The target is the bacterial ribonuclease VapC.

Target sequence: MSGLKYILDTNIIIGLLKANPTAIALAESVRLDLGECAISQITRMELLGCKGISEAEESSIHQFLACCVVLMIDETVECEAIRFRKHSSLKLPDAIIAATAQVHNLNLLSLDERLVSQYERAVKDNR

Starting binder: QNYALLYKILFSFLRDMGKAKSKEDIEKAKREFEEEFEKNRSKFSERMIRFFESNAESIIASN

All structures and mutation effects described here are computed predictions, not measurements.

## Trial 1

Binder A4 (helix 1) only grazes target I24 and E28, and binder S58 (helix 3) grazes target C67. What does A4R + S58K do?

Result: The modelled interface improves, and both mutations are kept. Binder R4 lies against target I24 and E28, forming a salt bridge with the glutamate, while binder K58 reaches target L34, G35 and C67. The longer side chains probably span gaps that the short ones leave open.

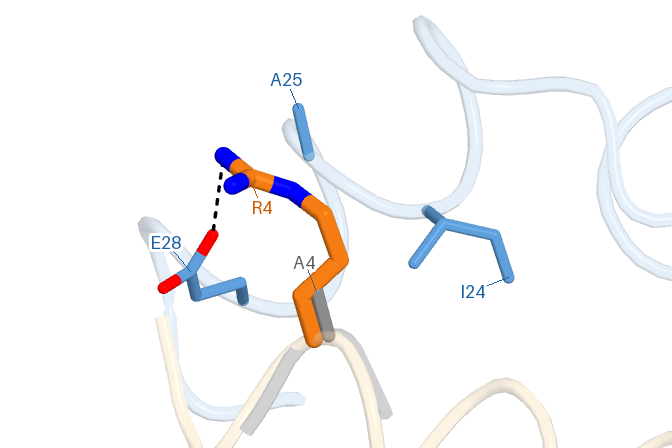
Binder mutation A4R, with the old side chain gray, the new one orange, and target I24, A25 and E28 blue. Each close-up shows one of several predicted models, with close polar atoms joined by dashes; the text goes by what most predictions agree on, which may be fewer bonds.

## Trial 2

Binder Q1, at the chain's start, brushes target E28. Binder R15 (helix 1) rests on target L17 and hydrogen-bonds to its backbone. How does Q1S + R15H fare?

Result: It is predicted to be severely damaging and is dropped. No reliable binding pose emerges. Histidine may be too short to reach the target backbone as arginine does, though neither mutation is tested alone.

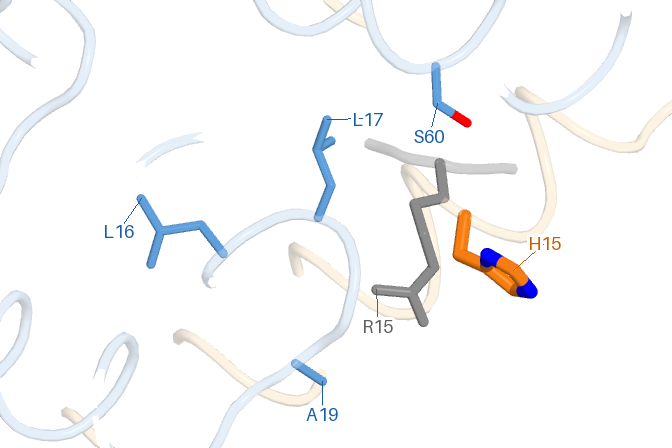
R15H with target L16, L17, A19 and S60.

## Trial 3

Binder R15 contacts target L17, and binder S62 (helix 3) contacts target A66, each hydrogen-bonding to its partner's backbone. What follows from R15H + S62H?

Result: A large predicted loss leaves the best design so far unchanged. The variant cannot be placed with confidence. Both backbone hydrogen bonds are at risk, and the repeated loss suggests that H15 fits poorly among its present binder neighbours.

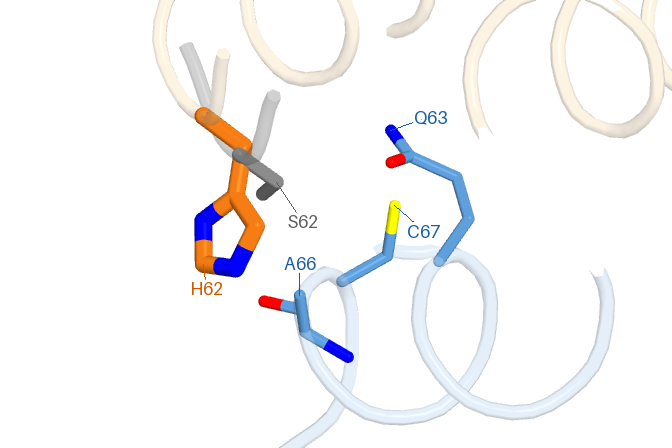
S62H, overlaid on the earlier design's pose, with target Q63, A66 and C67.

## Trial 4

Binder K58 lies against target L34, G35 and C67, while the binder's terminal N63 just reaches target Q63. What is the effect of K58E + N63D?

Result: The pair is expected to reduce affinity sharply and is discarded. Its binding pose is uncertain. Acidic side chains may be unwelcome near a target surface that includes D33, or the lysine's long contact surface may be missed.

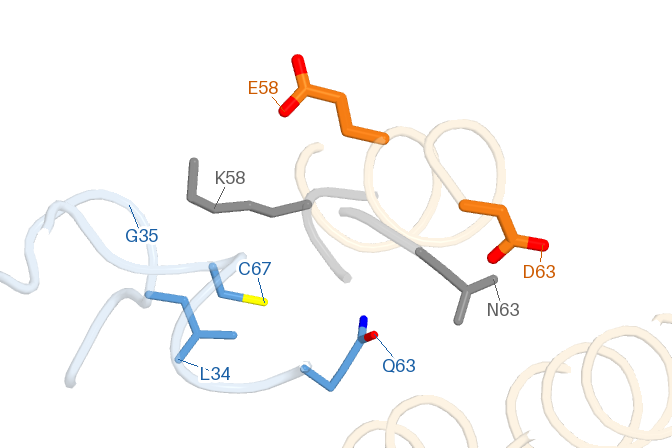
K58E + N63D, overlaid on the earlier pose, with target L34, G35, Q63 and C67.

## Trial 5

On helix 1, binder Y7 nestles among target I24, A27, E28 and L32, hydrogen-bonding to the L32 backbone. Binder M17 skims target Q63. How does Y7I + M17L compare with the best design so far?

Result: It underperforms badly in silico, has no dependable pose and is set aside. Isoleucine offers neither tyrosine's broad ring nor its hydroxyl, a plausible cause, although M17L may contribute.

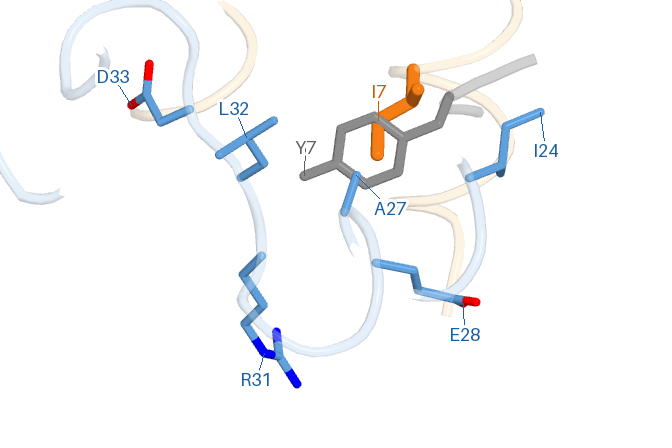
Y7I with target I24, A27, E28, R31, L32 and D33.

## Trial 6

Binder Q1 lightly contacts target E28, and binder I26 (helix 2) has no consistent target contact. What happens with Q1D + I26K?

Result: The modelled interface deteriorates greatly, leaving no clear pose, and neither mutation is kept. Aspartate could repel target E28, while lysine in place of a hydrophobic residue could unsettle the binder's own fold.

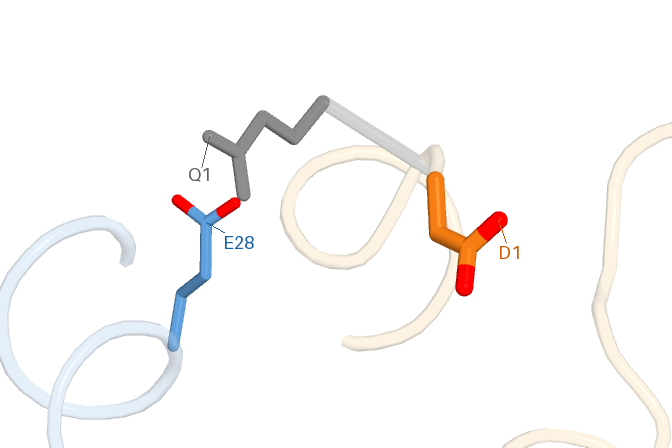
Q1D, overlaid on the earlier pose, with target E28.

## Trial 7

Binder Q1 grazes target E28, and binder L14 (helix 1) sits against target Q63 and F64. What does Q1S + L14I do?

Result: It is predicted to be tolerated, with no clear gain, so it is not adopted. Binder S1 hydrogen-bonds to target E28, and binder I14 meets target S60 and F64. Binder Y7, F11 and M17 gain contacts, but binder R4 and K8 leave target I24, and binder K21 loses its salt bridge to target E55. These shifts may cancel out.

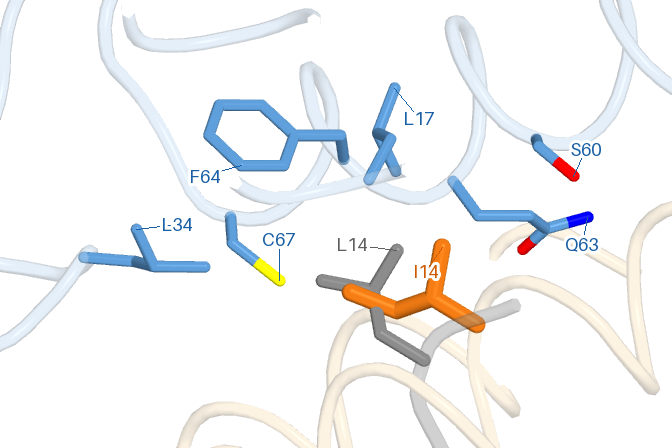
L14I with target L17, L34, S60, Q63, F64 and C67.

## Trial 8

Binder R4 touches target I24 and pairs with target E28. Binder F11 (helix 1) lies among target L16, L34 and F64. How does R4M + F11L fare?

Result: The predicted loss is large, and the variant, which has no trustworthy pose, is dropped. Uncharged methionine cannot keep the salt bridge, which may explain the loss, but its effect cannot be separated from that of F11L.

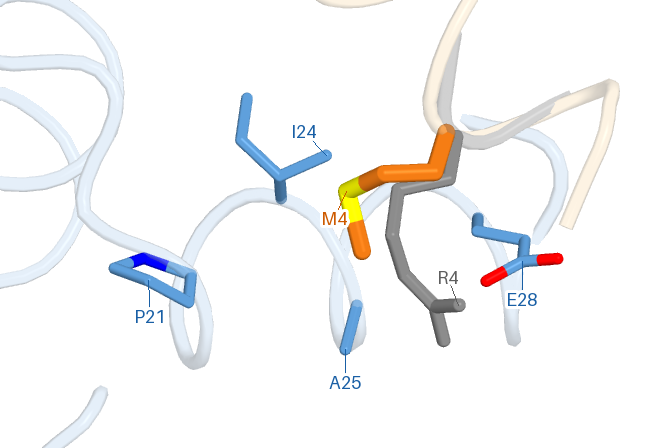
R4M, overlaid on the earlier pose, with target P21, I24, A25 and E28.

## Trial 9

Binder R4 forms its salt bridge with target E28, while binder G18 (helix 1) makes faint contact with target S59 and Q63. What comes of R4K + G18N?

Result: It is expected to reduce affinity greatly and is not kept. The pose is unresolved. Lysine retains the charge but may miss arginine's hydrogen-bonding geometry, and asparagine may crowd a spot where glycine lets the helix approach closely.

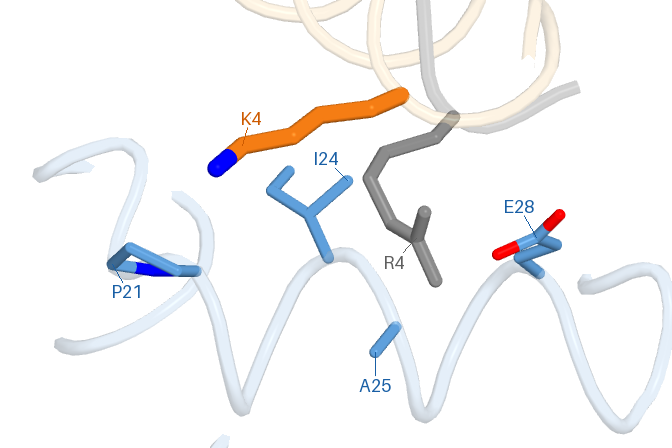
R4K, overlaid on the earlier pose, with target P21, I24, A25 and E28.

## Trial 10

Binder L14 contacts target Q63 and F64, and binder F51 (helix 3) leans on target L32 and D33. What is the effect of L14I + F51Q?

Result: The pair is predicted to be advantageous and is carried forward. Binder I14 adds target S60 to the leucine's contacts, and binder Q51 hydrogen-bonds to the target L32 backbone while staying against D33. Binder Y7 gains a hydrogen bond to the target A27 backbone, although binder K8, K21 and N55 lose contacts. Since L14I brings no gain alongside Q1S, a polar residue beside target D33 may be what helps, but F51Q is not tested alone.

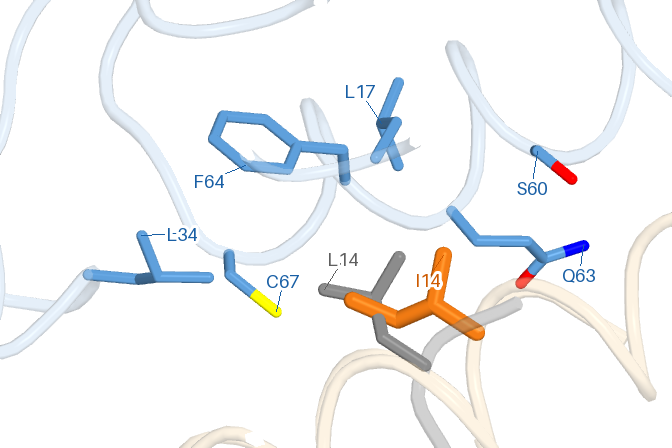
L14I amid target L17, L34, S60, Q63, F64 and C67.

## Trial 11

Binder I14 now touches target S60, Q63 and F64, and binder N63 hydrogen-bonds to target Q63. What happens with I14F + N63Y?

Result: The variant underperforms by a wide margin in silico and is discarded. Binder F14 trades target S60 for L34 and C67, binder Y63 keeps the bond to target Q63, and binder N55 loses a hydrogen bond to target D33. These contacts do not explain so large a loss, though the bulky rings may strain the fit.

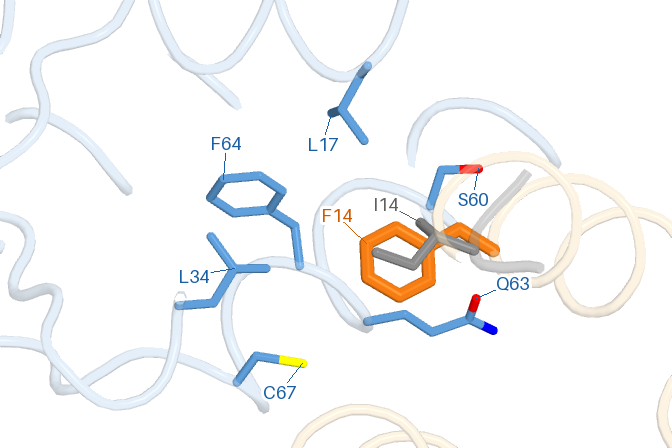
I14F with target L17, L34, S60, Q63, F64 and C67.

## Trial 12

Binder F11 sits among target L16, L34 and F64, and binder R15 hydrogen-bonds to the target L17 backbone. What does F11L + R15H do?

Result: It outperforms the best design so far in silico and replaces it. Binder L11 keeps only target L16, and binder H15 merely brushes target S60. However, binder G18 and N55 gain hydrogen bonds to target S59 and the G35 backbone, respectively. Both mutations appear in earlier losing pairs, so context seems to matter: shrinking both residues, a helical turn apart, may let the binder settle differently.

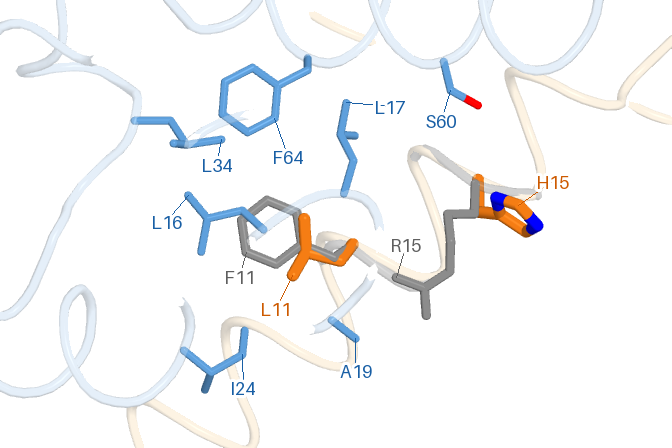
F11L + R15H with target L16, L17, A19, I24, L34, S60 and F64.

## Trial 13

Binder S45, in a loop, makes no lasting target contact, and binder S62 now hydrogen-bonds to target Q63. How does S45T + S62H fare?

Result: Predicted affinity is essentially unchanged, and the pair is not adopted. Binder T45 still has no steady partner, while binder H62 rests on target A66, perhaps offsetting the lost hydrogen bond.

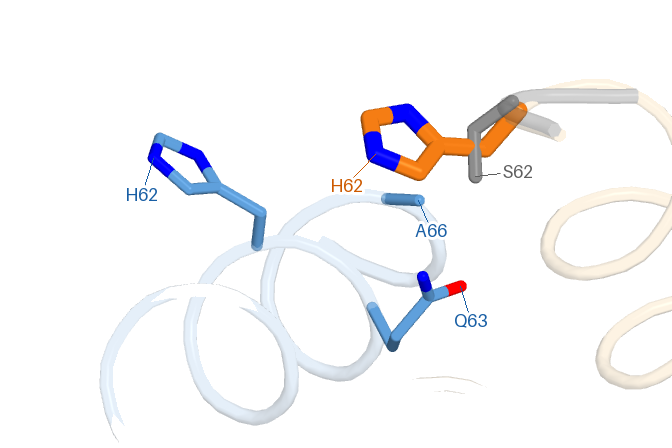
S62H with target H62, Q63 and A66.

## Trial 14

Binder Q1 now lacks a regular target contact, and binder S62 bonds to target Q63. What follows from Q1S + S62H?

Result: The pair is predicted to be tolerated, and the best design so far stands. Binder S1 hydrogen-bonds to target E28, and binder H62 lies against target H62 and A66. These new contacts near the binder's ends appear to add little overall.

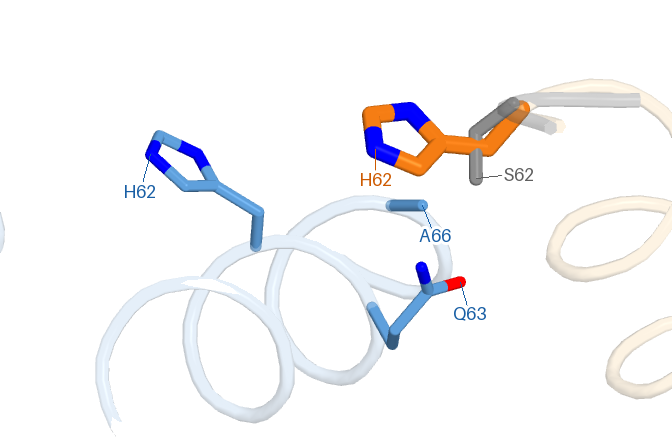
S62H beside target H62, Q63 and A66.

## Trial 15

Binder Y3 (helix 1) lies along target R31, and binder L11 touches target L16. What is the effect of Y3N + L11K?

Result: The modelled interface deteriorates severely, with no credible pose, and both mutations are dropped. Lysine would bring a charge into a hydrophobic patch, and asparagine lacks a ring to lay against the target's arginine. Either could be responsible.

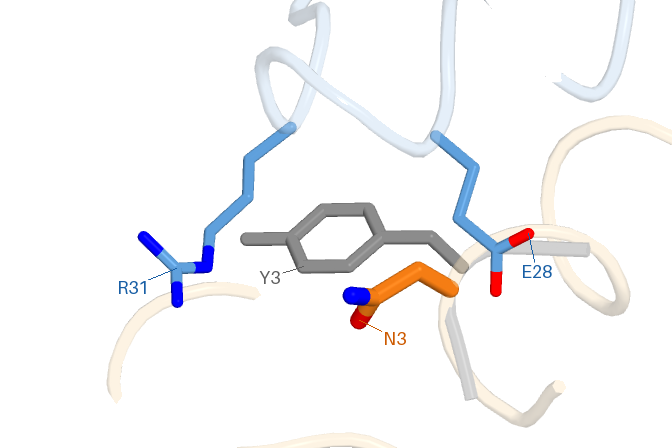
Y3N, overlaid on the earlier pose, with target E28 and R31.

## Trial 16

Binder I14 fits against target S60, Q63 and F64, and binder S62 hydrogen-bonds to target Q63. What happens with I14Q + S62N?

Result: A steep predicted loss rules the pair out, and its placement on the target is unreliable. Polar glutamine probably suits target F64 less well than leucine or isoleucine does. Binder position 62 tolerates histidine, which makes I14Q the likelier cause without proving it.

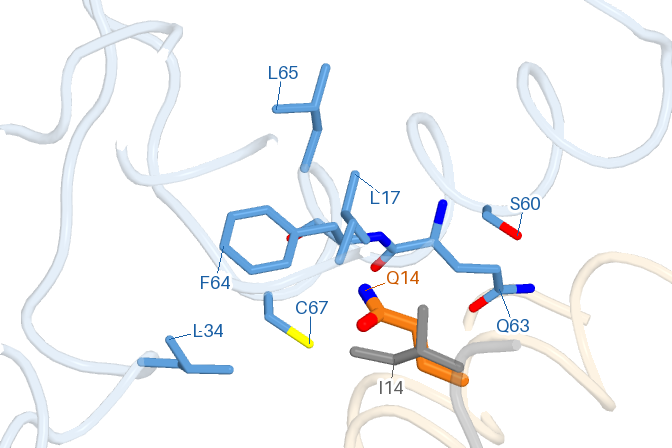
I14Q with target L17, L34, S60, Q63, F64, L65 and C67.

## Trial 17

Binder Y3 rests against target R31, and binder M17 against target Q63. How does Y3L + M17D fare?

Result: It is predicted to be highly damaging and is not kept. No convincing pose is found. Leucine may be a poor substitute for the flat ring beside target R31, and short, charged aspartate may lose methionine's contact and weaken the helix.

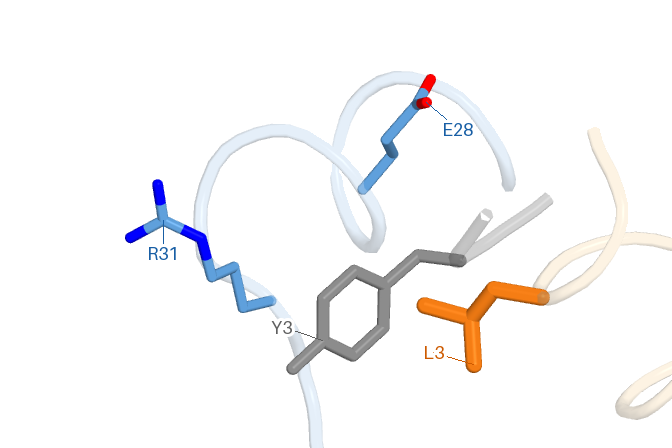
Y3L, overlaid on the earlier pose, with target E28 and R31.

## The final design

The overall best design comes from trial 12 and carries A4R + F11L + L14I + R15H + F51Q + S58K. Together, these mutations are expected to enhance affinity greatly over the starting binder.

Final binder: QNYRLLYKILLSFIHDMGKAKSKEDIEKAKREFEEEFEKNRSKFSERMIRQFESNAEKIIASN

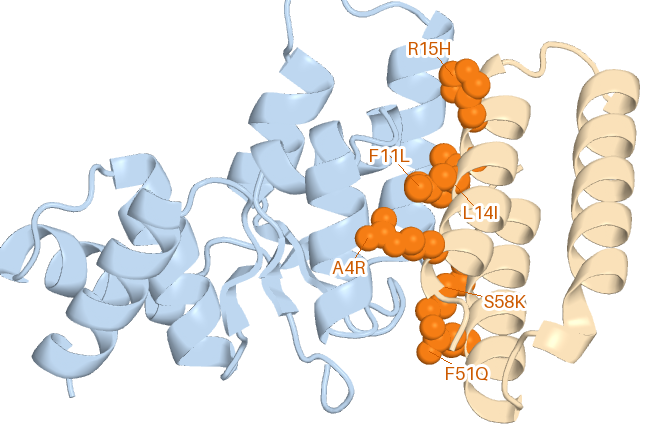
The whole final complex, with the target pale blue, the binder pale orange, and side chains that differ from the start as orange spheres.

## What this target wants

The predictions favor an interface carried by binder helices 1 and 3. Because every trial pairs mutations, preferences at single positions remain inferences.

On helix 1, they favor binder Y3 against target R31, binder R4 paired with target E28, and binder Y7 covering target I24, A27 and E28 while hydrogen-bonding to the target backbone. Further along, medium-sized hydrophobic side chains do best: binder L11 against target L16, when accompanied by binder H15, and binder I14 against target S60, Q63 and F64. Binder M17 lies against target Q63, and the small binder G18 offers its backbone to target S59.

On helix 3, the favored side chains are mostly polar. Binder Q51 and N55 meet target D33, the long binder K58 and hydrophobic I59 cover target C67, and binder S62 and the terminal N63 hydrogen-bond to target Q63. Histidine at binder position 62 is tolerated, as is serine at position 1.

The predictions disfavor variants that replace binder Y3, R4 or Y7, put a charge at position 11, make position 14 aromatic or polar, enlarge G18, or add acidic residues at positions 1, 17, 58 and 63. They also argue against separating F11L from R15H, which give a predicted gain together but large losses with the other partners tried.